# Designing an antibody Fv against a bacterial thioesterase

Target thioesterase: MKSPFTAPYTVTIADINYGGHLGNDRALLIFQEARIRFLENFGFSEADIGEGKGLVVVEAGCRYLREVFLHDELEVRVVLGEVAGKKATLEYVVIRKGDGQEVVTGFTAILAFDYGLRKVASLPEAFLAINRGSR

Starting Fv, with heavy (H:) and light (L:) chains each numbered sequentially: VH: QVQLQQSGPELVRPGVSVKISCKGSGYTNTNNWVHWVKQSHAESLEWIGVIFPIINYKNYNQKFKDKATMTVDISSSTAYLELARLTSEDSAIYYCARREGSETPFAYWGQGTLVTVSS VL: DIVMTQTPKFLLVSAGDKVTITCKASQSSSNGHTWYQQKPGQSPKLLIYYASKRHTGVPDRFTGSGYGTDFTFTISTVQAEDLAVYFCQQGSVTRSTFGGGTKVEIK

In silico complex, binder last:
Amino acid sequence: MKSPFTAPYTVTIADINYGGHLGNDRALLIFQEARIRFLENFGFSEADIGEGKGLVVVEAGCRYLREVFLHDELEVRVVLGEVAGKKATLEYVVIRKGDGQEVVTGFTAILAFDYGLRKVASLPEAFLAINRGSR
Amino acid sequence: QVQLQQSGPELVRPGVSVKISCKGSGYTNTNNWVHWVKQSHAESLEWIGVIFPIINYKNYNQKFKDKATMTVDISSSTAYLELARLTSEDSAIYYCARREGSETPFAYWGQGTLVTVSS
Amino acid sequence: DIVMTQTPKFLLVSAGDKVTITCKASQSSSNGHTWYQQKPGQSPKLLIYYASKRHTGVPDRFTGSGYGTDFTFTISTVQAEDLAVYFCQQGSVTRSTFGGGTKVEIK
């Protein structure tokens, strides 16, 4: 019943490649901007997702569905997906507001990092609880 | 501007319970984490715990887990701290506090609620 | 979890003196270190966070430094209005720990 988290994104000239559309490398930055806003929605940051543990990305992927152009207004959906062991997957759907089309989809796999012990750690309970509030 | 307004002083006998309120205003948004802090003396601050009802999350300092119960009434933006089976050791000022955004520690504090347990 | 050892517990100083307070954490943290001022009859007030960043409106005479586990708070030229108890803190969005406090008085 709850709507998924979404964050706005306006395509700027910094995002555009020489060919006049979104650069292949920009999807992950768009995901990261939305991820930061997603975390902020719950009072988290990439440096603190609970218990003093930070978020590190260990895998990422994206699929380009449609070309994206300068000044396109995007809406980025972020969902905490599968959790397996110490790893969680964040899923992204980028929607162009003007026509409602999905333009990019993708994911990031993340781990919690304990900066005090300098090692990978279990995901904090507070971070995992996002799915309880969002389901 | 964020403000935290706490309920007034409590003078109680040993063995009863007390429930302290903390009403928030002027805030929005993503930072609904409410922390509780006990001050027994001028040079003593002890973290009691934190509650975030949107994701159904509570975390208590182990020292207080059998003493304190935190709840929130979301509709009134009011957090509660209940202290059970009071003794003279529970006499203190109790504060609610909130972070400013995701990166800043406790920028907002309630005015404090004095609890006095008569012996 | 984290233990915060704050020293000294008490300072008696003259106006214009330099005040130095130290805080040692049992573990490092990515979130840095925080300092609060609490004047008599008032709630604590945030002064310094991330070890060295002044919160809005905090005078330049208040500084913080340190990294890892050892942190220092300094009042370069103490003023009468700085009579207070000072607390260090370390924590995260899900928990917090305070130091034992330092009472600063002016003779």

All structures and binding effects described here come from computation rather than measurement.

## 1. H:T30E, H:F52Y and H:S102W

Together, H:T30E, H:F52Y and H:S102W score below the starting design. In CDR-H2, H:Phe52 rests against the target's Phe42 (unprefixed residues are always the target's), whereas the more polar tyrosine only grazes Asn41 and Phe42. In CDR-H3, tryptophan trades H:Ser102's contact with Phe44 for Glu40 and Ser45. Position H:30 has no stable contact either way, so looser packing around the phenylalanines is the likely cost.

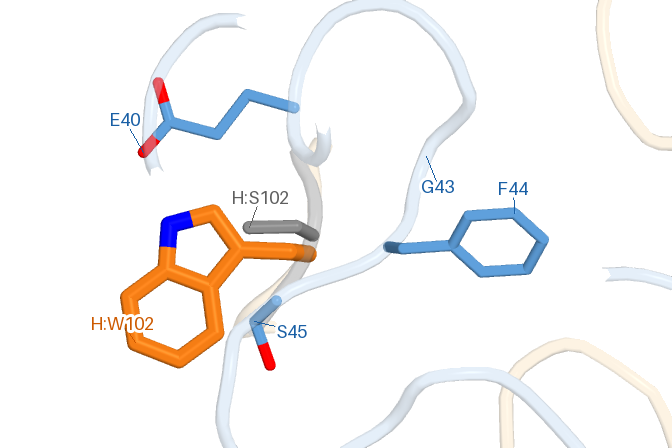
H:S102W beside Glu40, Gly43, Phe44 and Ser45, with the old side chain gray, the new one orange and target residues blue. Only one of the repeated predictions is pictured each time, with dashes for its possible hydrogen bonds; a bond that most other predictions lack is treated as absent in the text.

## 2. H:I55V and L:S92H

The pair H:I55V and L:S92H scores below the parent sequence, still the starting design. H:Ile55 spans Phe42 and Ala129, which lie in separate helices, but the shorter valine reaches only Ala129. In CDR-L3, histidine keeps the serine's hydrogen bonds to the backbone of Glu51 and Gly52. Other binder contacts with Phe44, Gly50 and Tyr115 disappear, suggesting a poorer overall fit.

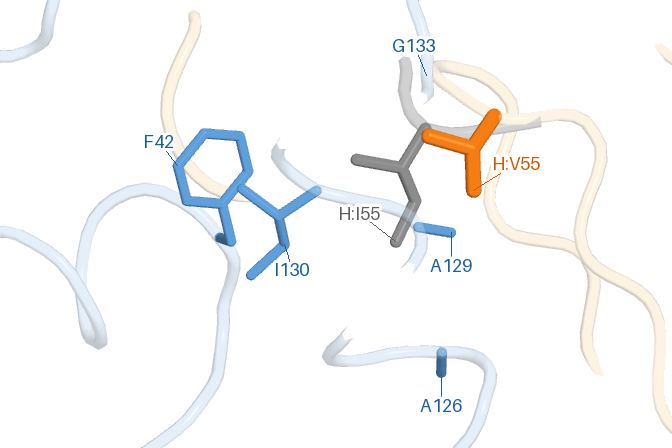
H:I55V with Phe42, Ala126, Ala129 and Ile130.

## 3. H:S102G, L:N31D and L:V93L

With H:S102G, L:N31D and L:V93L, the design scores far below the parent sequence. No reliable binding pose emerges, so only the old contacts offer clues. H:Ser102 and L:Val93 both touch Phe44, while L:Val93 and CDR-L1's L:Asn31 hydrogen-bond to Asp48. Aspartate at L:31 would put a negative charge beside Asp48, a plausible but unconfirmed source of trouble.

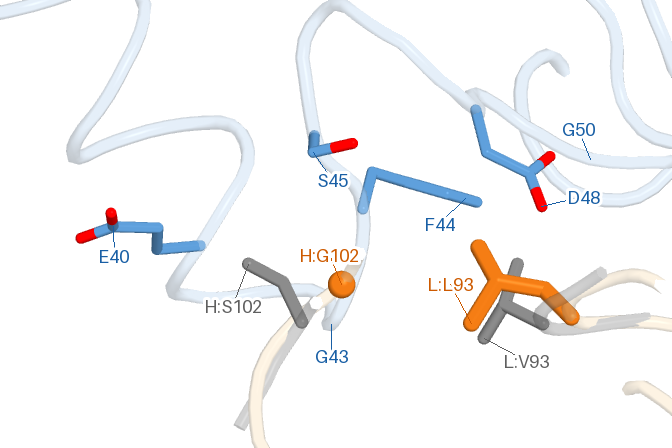
L:V93L and H:S102G around Phe44, Ser45 and Asp48.

## 4. H:I54N and L:S28M

Combining H:I54N with L:S28M scores above the parent sequence, and both mutations are carried forward. Both sit at the rim. H:Ile54 brushes Lys2 and Gly133, and asparagine brushes only Gly133. Methionine extends L:Ser28's faint contact with Gly116 to Tyr115 and Arg118. Elsewhere, H:Ser102 gains a hydrogen bond to the Phe44 backbone. The benefit may be indirect, since the mutated residues' own contacts explain little.

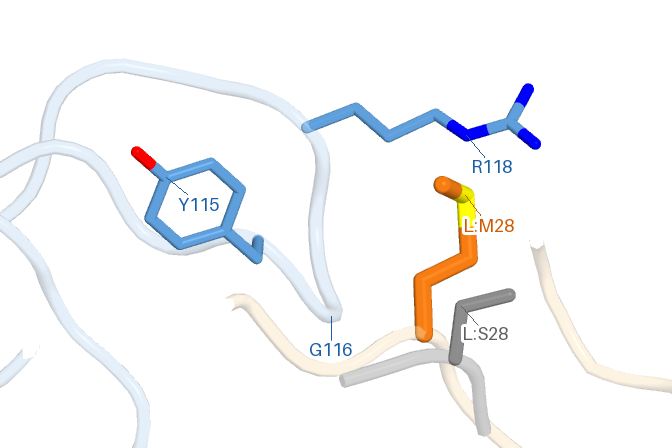
L:S28M near Tyr115, Gly116 and Arg118.

## 5. H:I55S, H:E103V and L:M28W

The mutations H:I55S, H:E103V and L:M28W score far below the new parent sequence. Small, polar H:Ser55 touches Ala129 and Arg132 but gives up the isoleucine's packing with Phe42 and Ala126. The other substitutions lose light contacts with Ser45 and the Tyr115 loop. Despite some new heavy-chain packing, Asp48 loses its salt bridge with H:Arg99 and its hydrogen bond with L:Asn31, which probably compounds the damage.

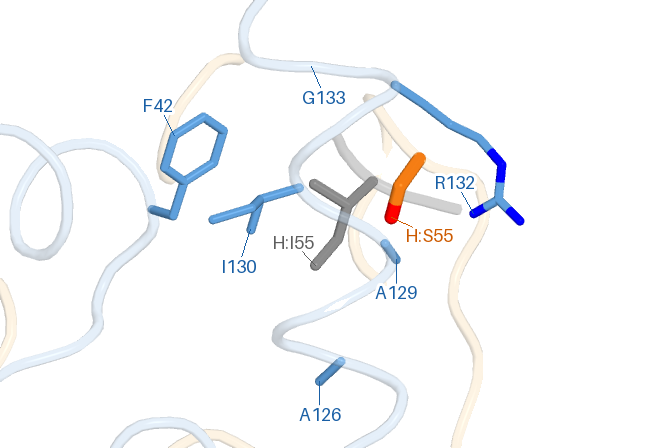
H:I55S with Phe42, Ala126, Ala129 and Arg132.

## 6. L:S30I and L:K53Y

A design carrying L:S30I and L:K53Y scores below the parent sequence. Isoleucine still touches Tyr115 but lacks a hydroxyl, and L:Ser30's hydrogen bond to the Ala47 backbone is gone. Asp48 again loses H:Arg99 and L:Asn31, and L:Ser92 releases Glu51. Position L:53, in CDR-L2, has no lasting target contact before or after, making L:S30I the likelier cause.

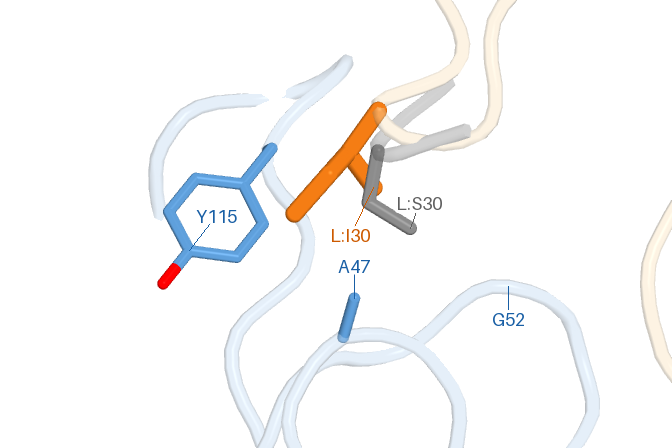
L:S30I beside Ala47, Gly52 and Tyr115.

## 7. L:S92N and L:R95Y

With L:S92N and L:R95Y, the design scores about level with the parent sequence, which is retained. Asparagine preserves the serine's hydrogen bond to the Glu51 backbone and adds packing against Gly50 and Glu51. Tyrosine drops the arginine's packing and backbone hydrogen bond at Glu51. These changes may offset each other, or both may matter little.

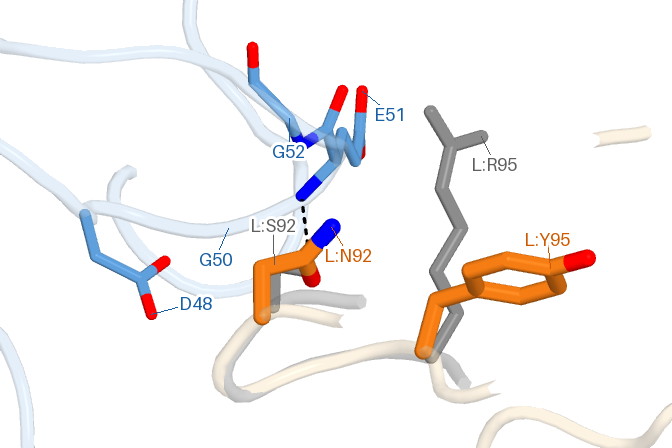
L:S92N and L:R95Y beside Asp48, Gly50, Glu51 and Gly52.

## 8. H:N31R, H:I55T and H:S102R

Introducing H:N31R, H:I55T and H:S102R scores far below the parent sequence. In CDR-H1, H:Arg31 turns a faint contact with Gly43 into broader packing and a hydrogen bond to the Glu40 backbone. H:Arg102 forms a salt bridge with Glu40 but abandons Phe44, and H:Thr55 keeps only Ala129. Exposed polar contacts compete with water, and here they apparently cannot repay the losses at Phe42 and Phe44.

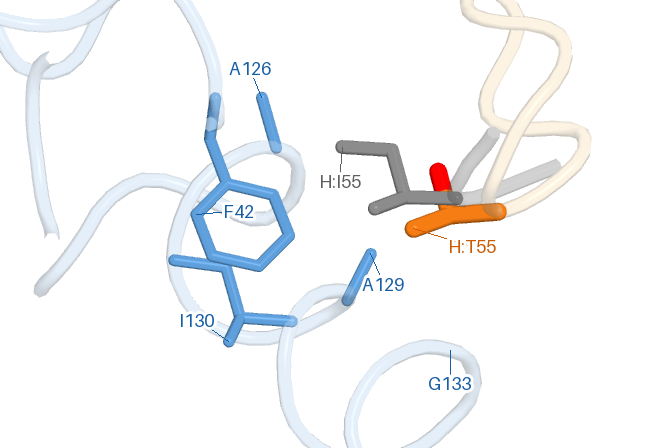
H:I55T with Phe42, Ala126, Ala129 and Ile130.

## 9. L:Q27E and L:S92H

Paired, L:Q27E and L:S92H score far below the parent sequence. Glutamate loses the glutamine's contact with Gly116. Histidine lies against Glu51 and Gly52, this time without the backbone hydrogen bond, and Asp48 loses H:Arg99 and L:Asn31. As in step 2, L:Thr94 leaves Gly50, hinting that a ring at L:92 crowds this target loop.

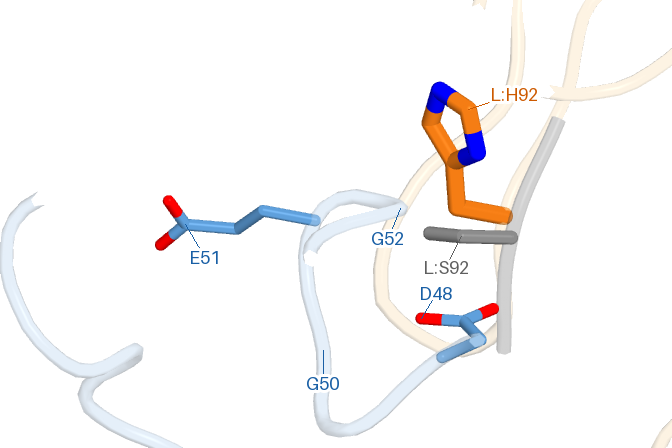
L:S92H beside Asp48, Gly50, Glu51 and Gly52.

## 10. H:I55A, H:Y57W and L:N31Y

The combination of H:I55A, H:Y57W and L:N31Y scores far below the parent sequence. Alanine reaches only Ala129, and tryptophan keeps H:Tyr57's contact with Ala126 but loses Glu125. L:Tyr31 leaves Asp48 for Glu51 and Gly52. CDR-L3 gains polar bonds to Glu51, including a salt bridge, but these seem a poor exchange for H:Arg99's salt bridge with Asp48 and H:Ser102's hydrogen bond to Phe44.

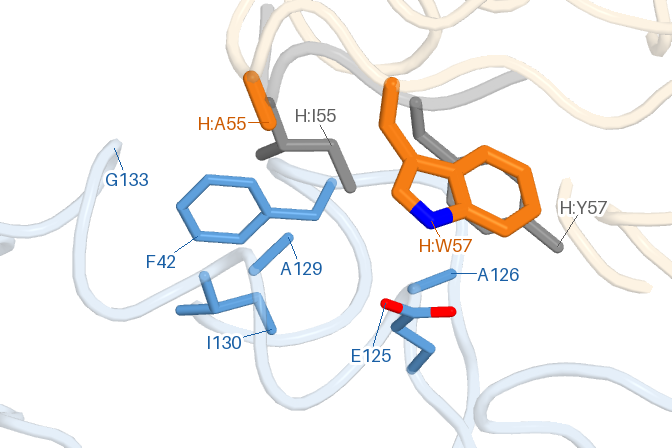
H:I55A and H:Y57W with Phe42, Glu125, Ala126 and Ala129.

## 11. H:I55Y, H:S102H and H:E103T

Together, H:I55Y, H:S102H and H:E103T score far below the parent sequence. Tyrosine retains Phe42 and Ala129, exchanging Ala126 for Gly133, so merely reaching Phe42 is not enough. Histidine hydrogen-bonds to Glu40 but leaves Phe44, as tryptophan and arginine did, suggesting that large side chains fit poorly at H:102. Threonine loses a marginal contact with Ser45.

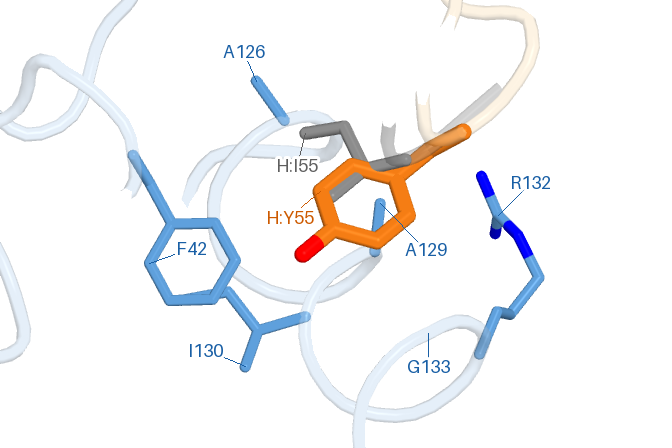
H:I55Y with Phe42, Ala126, Ala129 and Gly133.

## 12. H:Y57F, H:R99G and H:S102A

A variant with H:Y57F, H:R99G and H:S102A scores far below the parent sequence. Phenylalanine preserves the tyrosine's packing against Glu125 and Ala126. Alanine still touches Phe44 but loses the serine's hydrogen bond to its backbone. Glycine removes the salt bridge with Asp48 and may loosen CDR-H3. The lost polar bonds are the likeliest explanation.

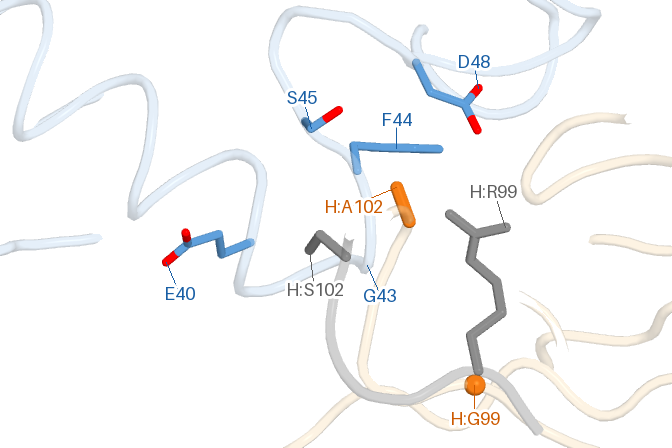
H:S102A and H:R99G around Phe44, Ser45 and Asp48.

## 13. L:M28S, L:T94D and L:R95Y

With L:M28S, L:T94D and L:R95Y, the design scores above the parent sequence and replaces it. The restored L:Ser28 settles against Gly116. L:Asp94 keeps the threonine's Gly50 contact and Glu51 backbone hydrogen bond, and adds packing with Glu51 and Ala126, despite the like charge of Glu51. L:Tyr95 rests against Glu51 without the arginine's hydrogen bond.

Elsewhere, L:Ser92 gains a hydrogen bond to Asp48 and H:Tyr57 reaches Ala129, while H:Ile55 loses Ala126. A snugger CDR-L3 may explain the gain, though no mutation can be credited alone.

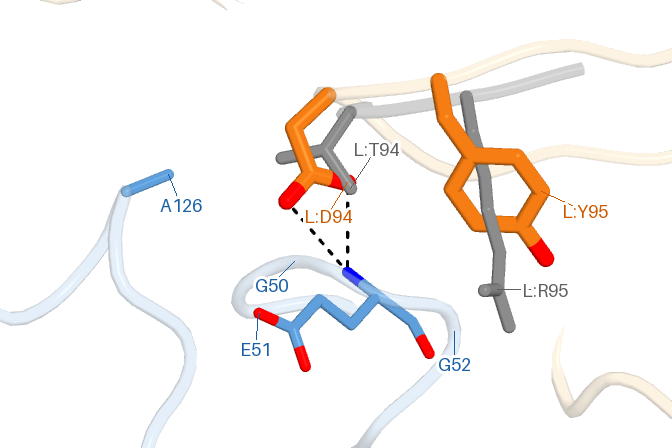
L:T94D and L:R95Y with Gly50, Glu51, Gly52 and Ala126.

## 14. H:N54Q and H:S102T

The pair H:N54Q and H:S102T scores roughly the same as the new parent sequence, which stays in place. Glutamine skims Gly133 just as asparagine does. Threonine gives up the hydrogen bond to Phe44 but nestles against Glu40, Gly43 and Phe44. That bond therefore seems dispensable when a compact side chain supplies enough packing.

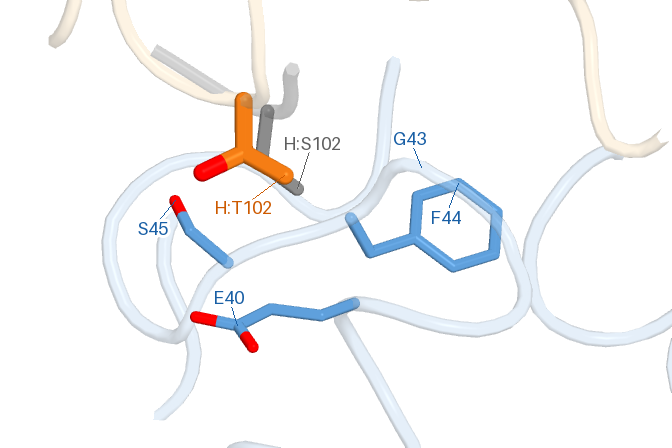
H:S102T beside Glu40, Gly43, Phe44 and Ser45.

## 15. H:R99A and L:N31F

The mutations H:R99A and L:N31F score far below the parent sequence. The complex cannot be modelled with confidence, so the new contacts are unknown. Both original side chains engage Asp48, and neither nonpolar replacement can supply a salt bridge or hydrogen bond, which plausibly leaves that carboxylate poorly satisfied.

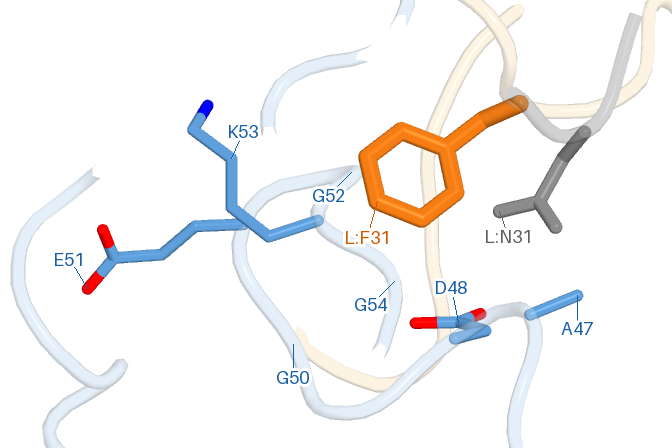
L:N31F near Asp48, Glu51 and Gly52, with the variant laid onto the earlier design's pose.

## 16. H:R99P, L:S28N and L:S30D

Combining H:R99P, L:S28N and L:S30D scores far below the parent sequence. The Fv docks differently, without the Asp48 salt bridge or L:Ser28's contact with Gly116. L:Ser30 bonds to the Gly52 backbone and touches Tyr115 in the parent sequence, whereas aspartate ends up against Gly85. Losing these anchors may cause the shift, and proline could also distort CDR-H3.

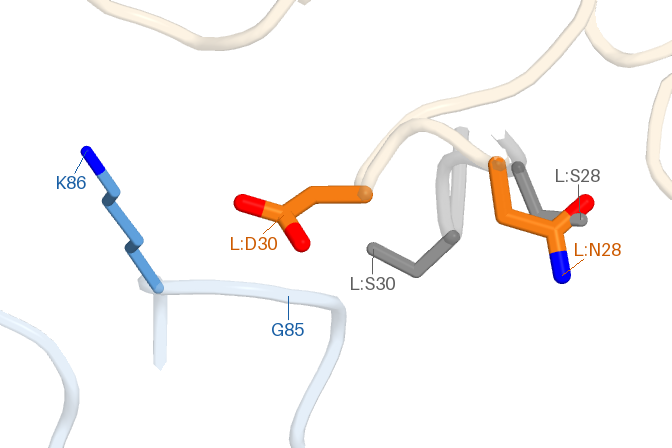
L:S30D and L:S28N near Gly85 and Lys86, with the old binder laid onto the new pose.

## 17. H:R99A and L:D94E

A design with H:R99A and L:D94E scores far below the parent sequence. No dependable pose is found. The longer glutamate might disturb L:Asp94's fit among Gly50, Glu51 and Ala126. However, every step that replaces H:Arg99 falls sharply, whatever accompanies it, pointing to the Asp48 salt bridge as the main loss.

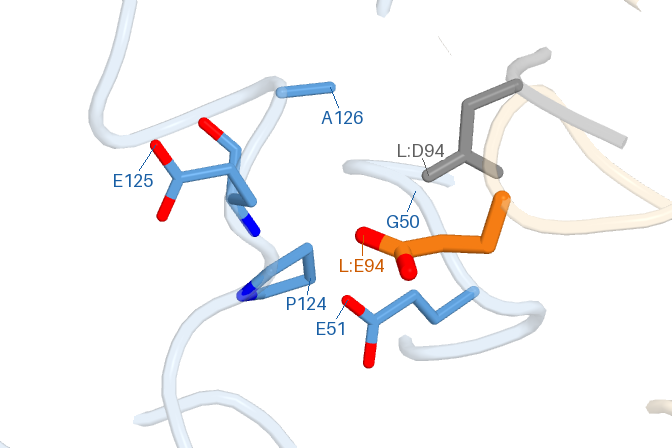
L:D94E near Gly50, Glu51 and Ala126, with the variant laid onto the earlier design's pose.

## What the predictions favor for this target

The best design comes from step 13 and scores far above the start, with a confidently predicted interface. It differs from the start by H:I54N, L:T94D and L:R95Y.

Final Fv: VH: QVQLQQSGPELVRPGVSVKISCKGSGYTNTNNWVHWVKQSHAESLEWIGVIFPNINYKNYNQKFKDKATMTVDISSSTAYLELARLTSEDSAIYYCARREGSETPFAYWGQGTLVTVSS VL: DIVMTQTPKFLLVSAGDKVTITCKASQSSSNGHTWYQQKPGQSPKLLIYYASKRHTGVPDRFTGSGYGTDFTFTISTVQAEDLAVYFCQQGSVDYSTFGGGTKVEIK

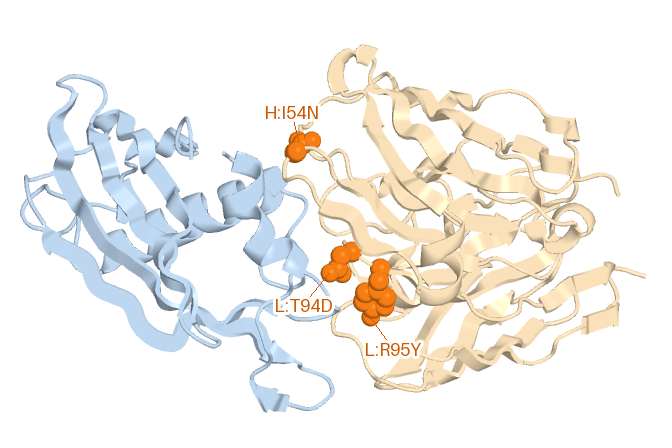
The final complex, with the target pale blue, the binder pale orange and side chains that differ from the start as orange spheres.

The predictions favor polar partners for the target's Asp48 loop: arginine at H:99 for the salt bridge, asparagine at L:31, and small hydrogen-bonding residues at L:30 and L:92, where asparagine also appears tolerated. L:Val93 touches both Asp48 and Phe44. L:Asp94 and L:Tyr95 fit against Glu51, so close packing there can apparently outweigh a like charge.

They also favor hydrophobic cover for Phe42, Phe44 and the helix bearing Ala126 and Ala129, supplied by H:Trp33, H:Phe52, H:Ile55 and H:Tyr57. Position H:102 appears to suit compact serine or threonine beside Phe44.

The changes to avoid are replacing H:Arg99, L:Asn31 or H:Ile55, putting histidine at L:92, and reaching for Glu40 with a large residue at H:102 at the expense of Phe44. Because every step combines mutations, these preferences are inferences from recurring patterns.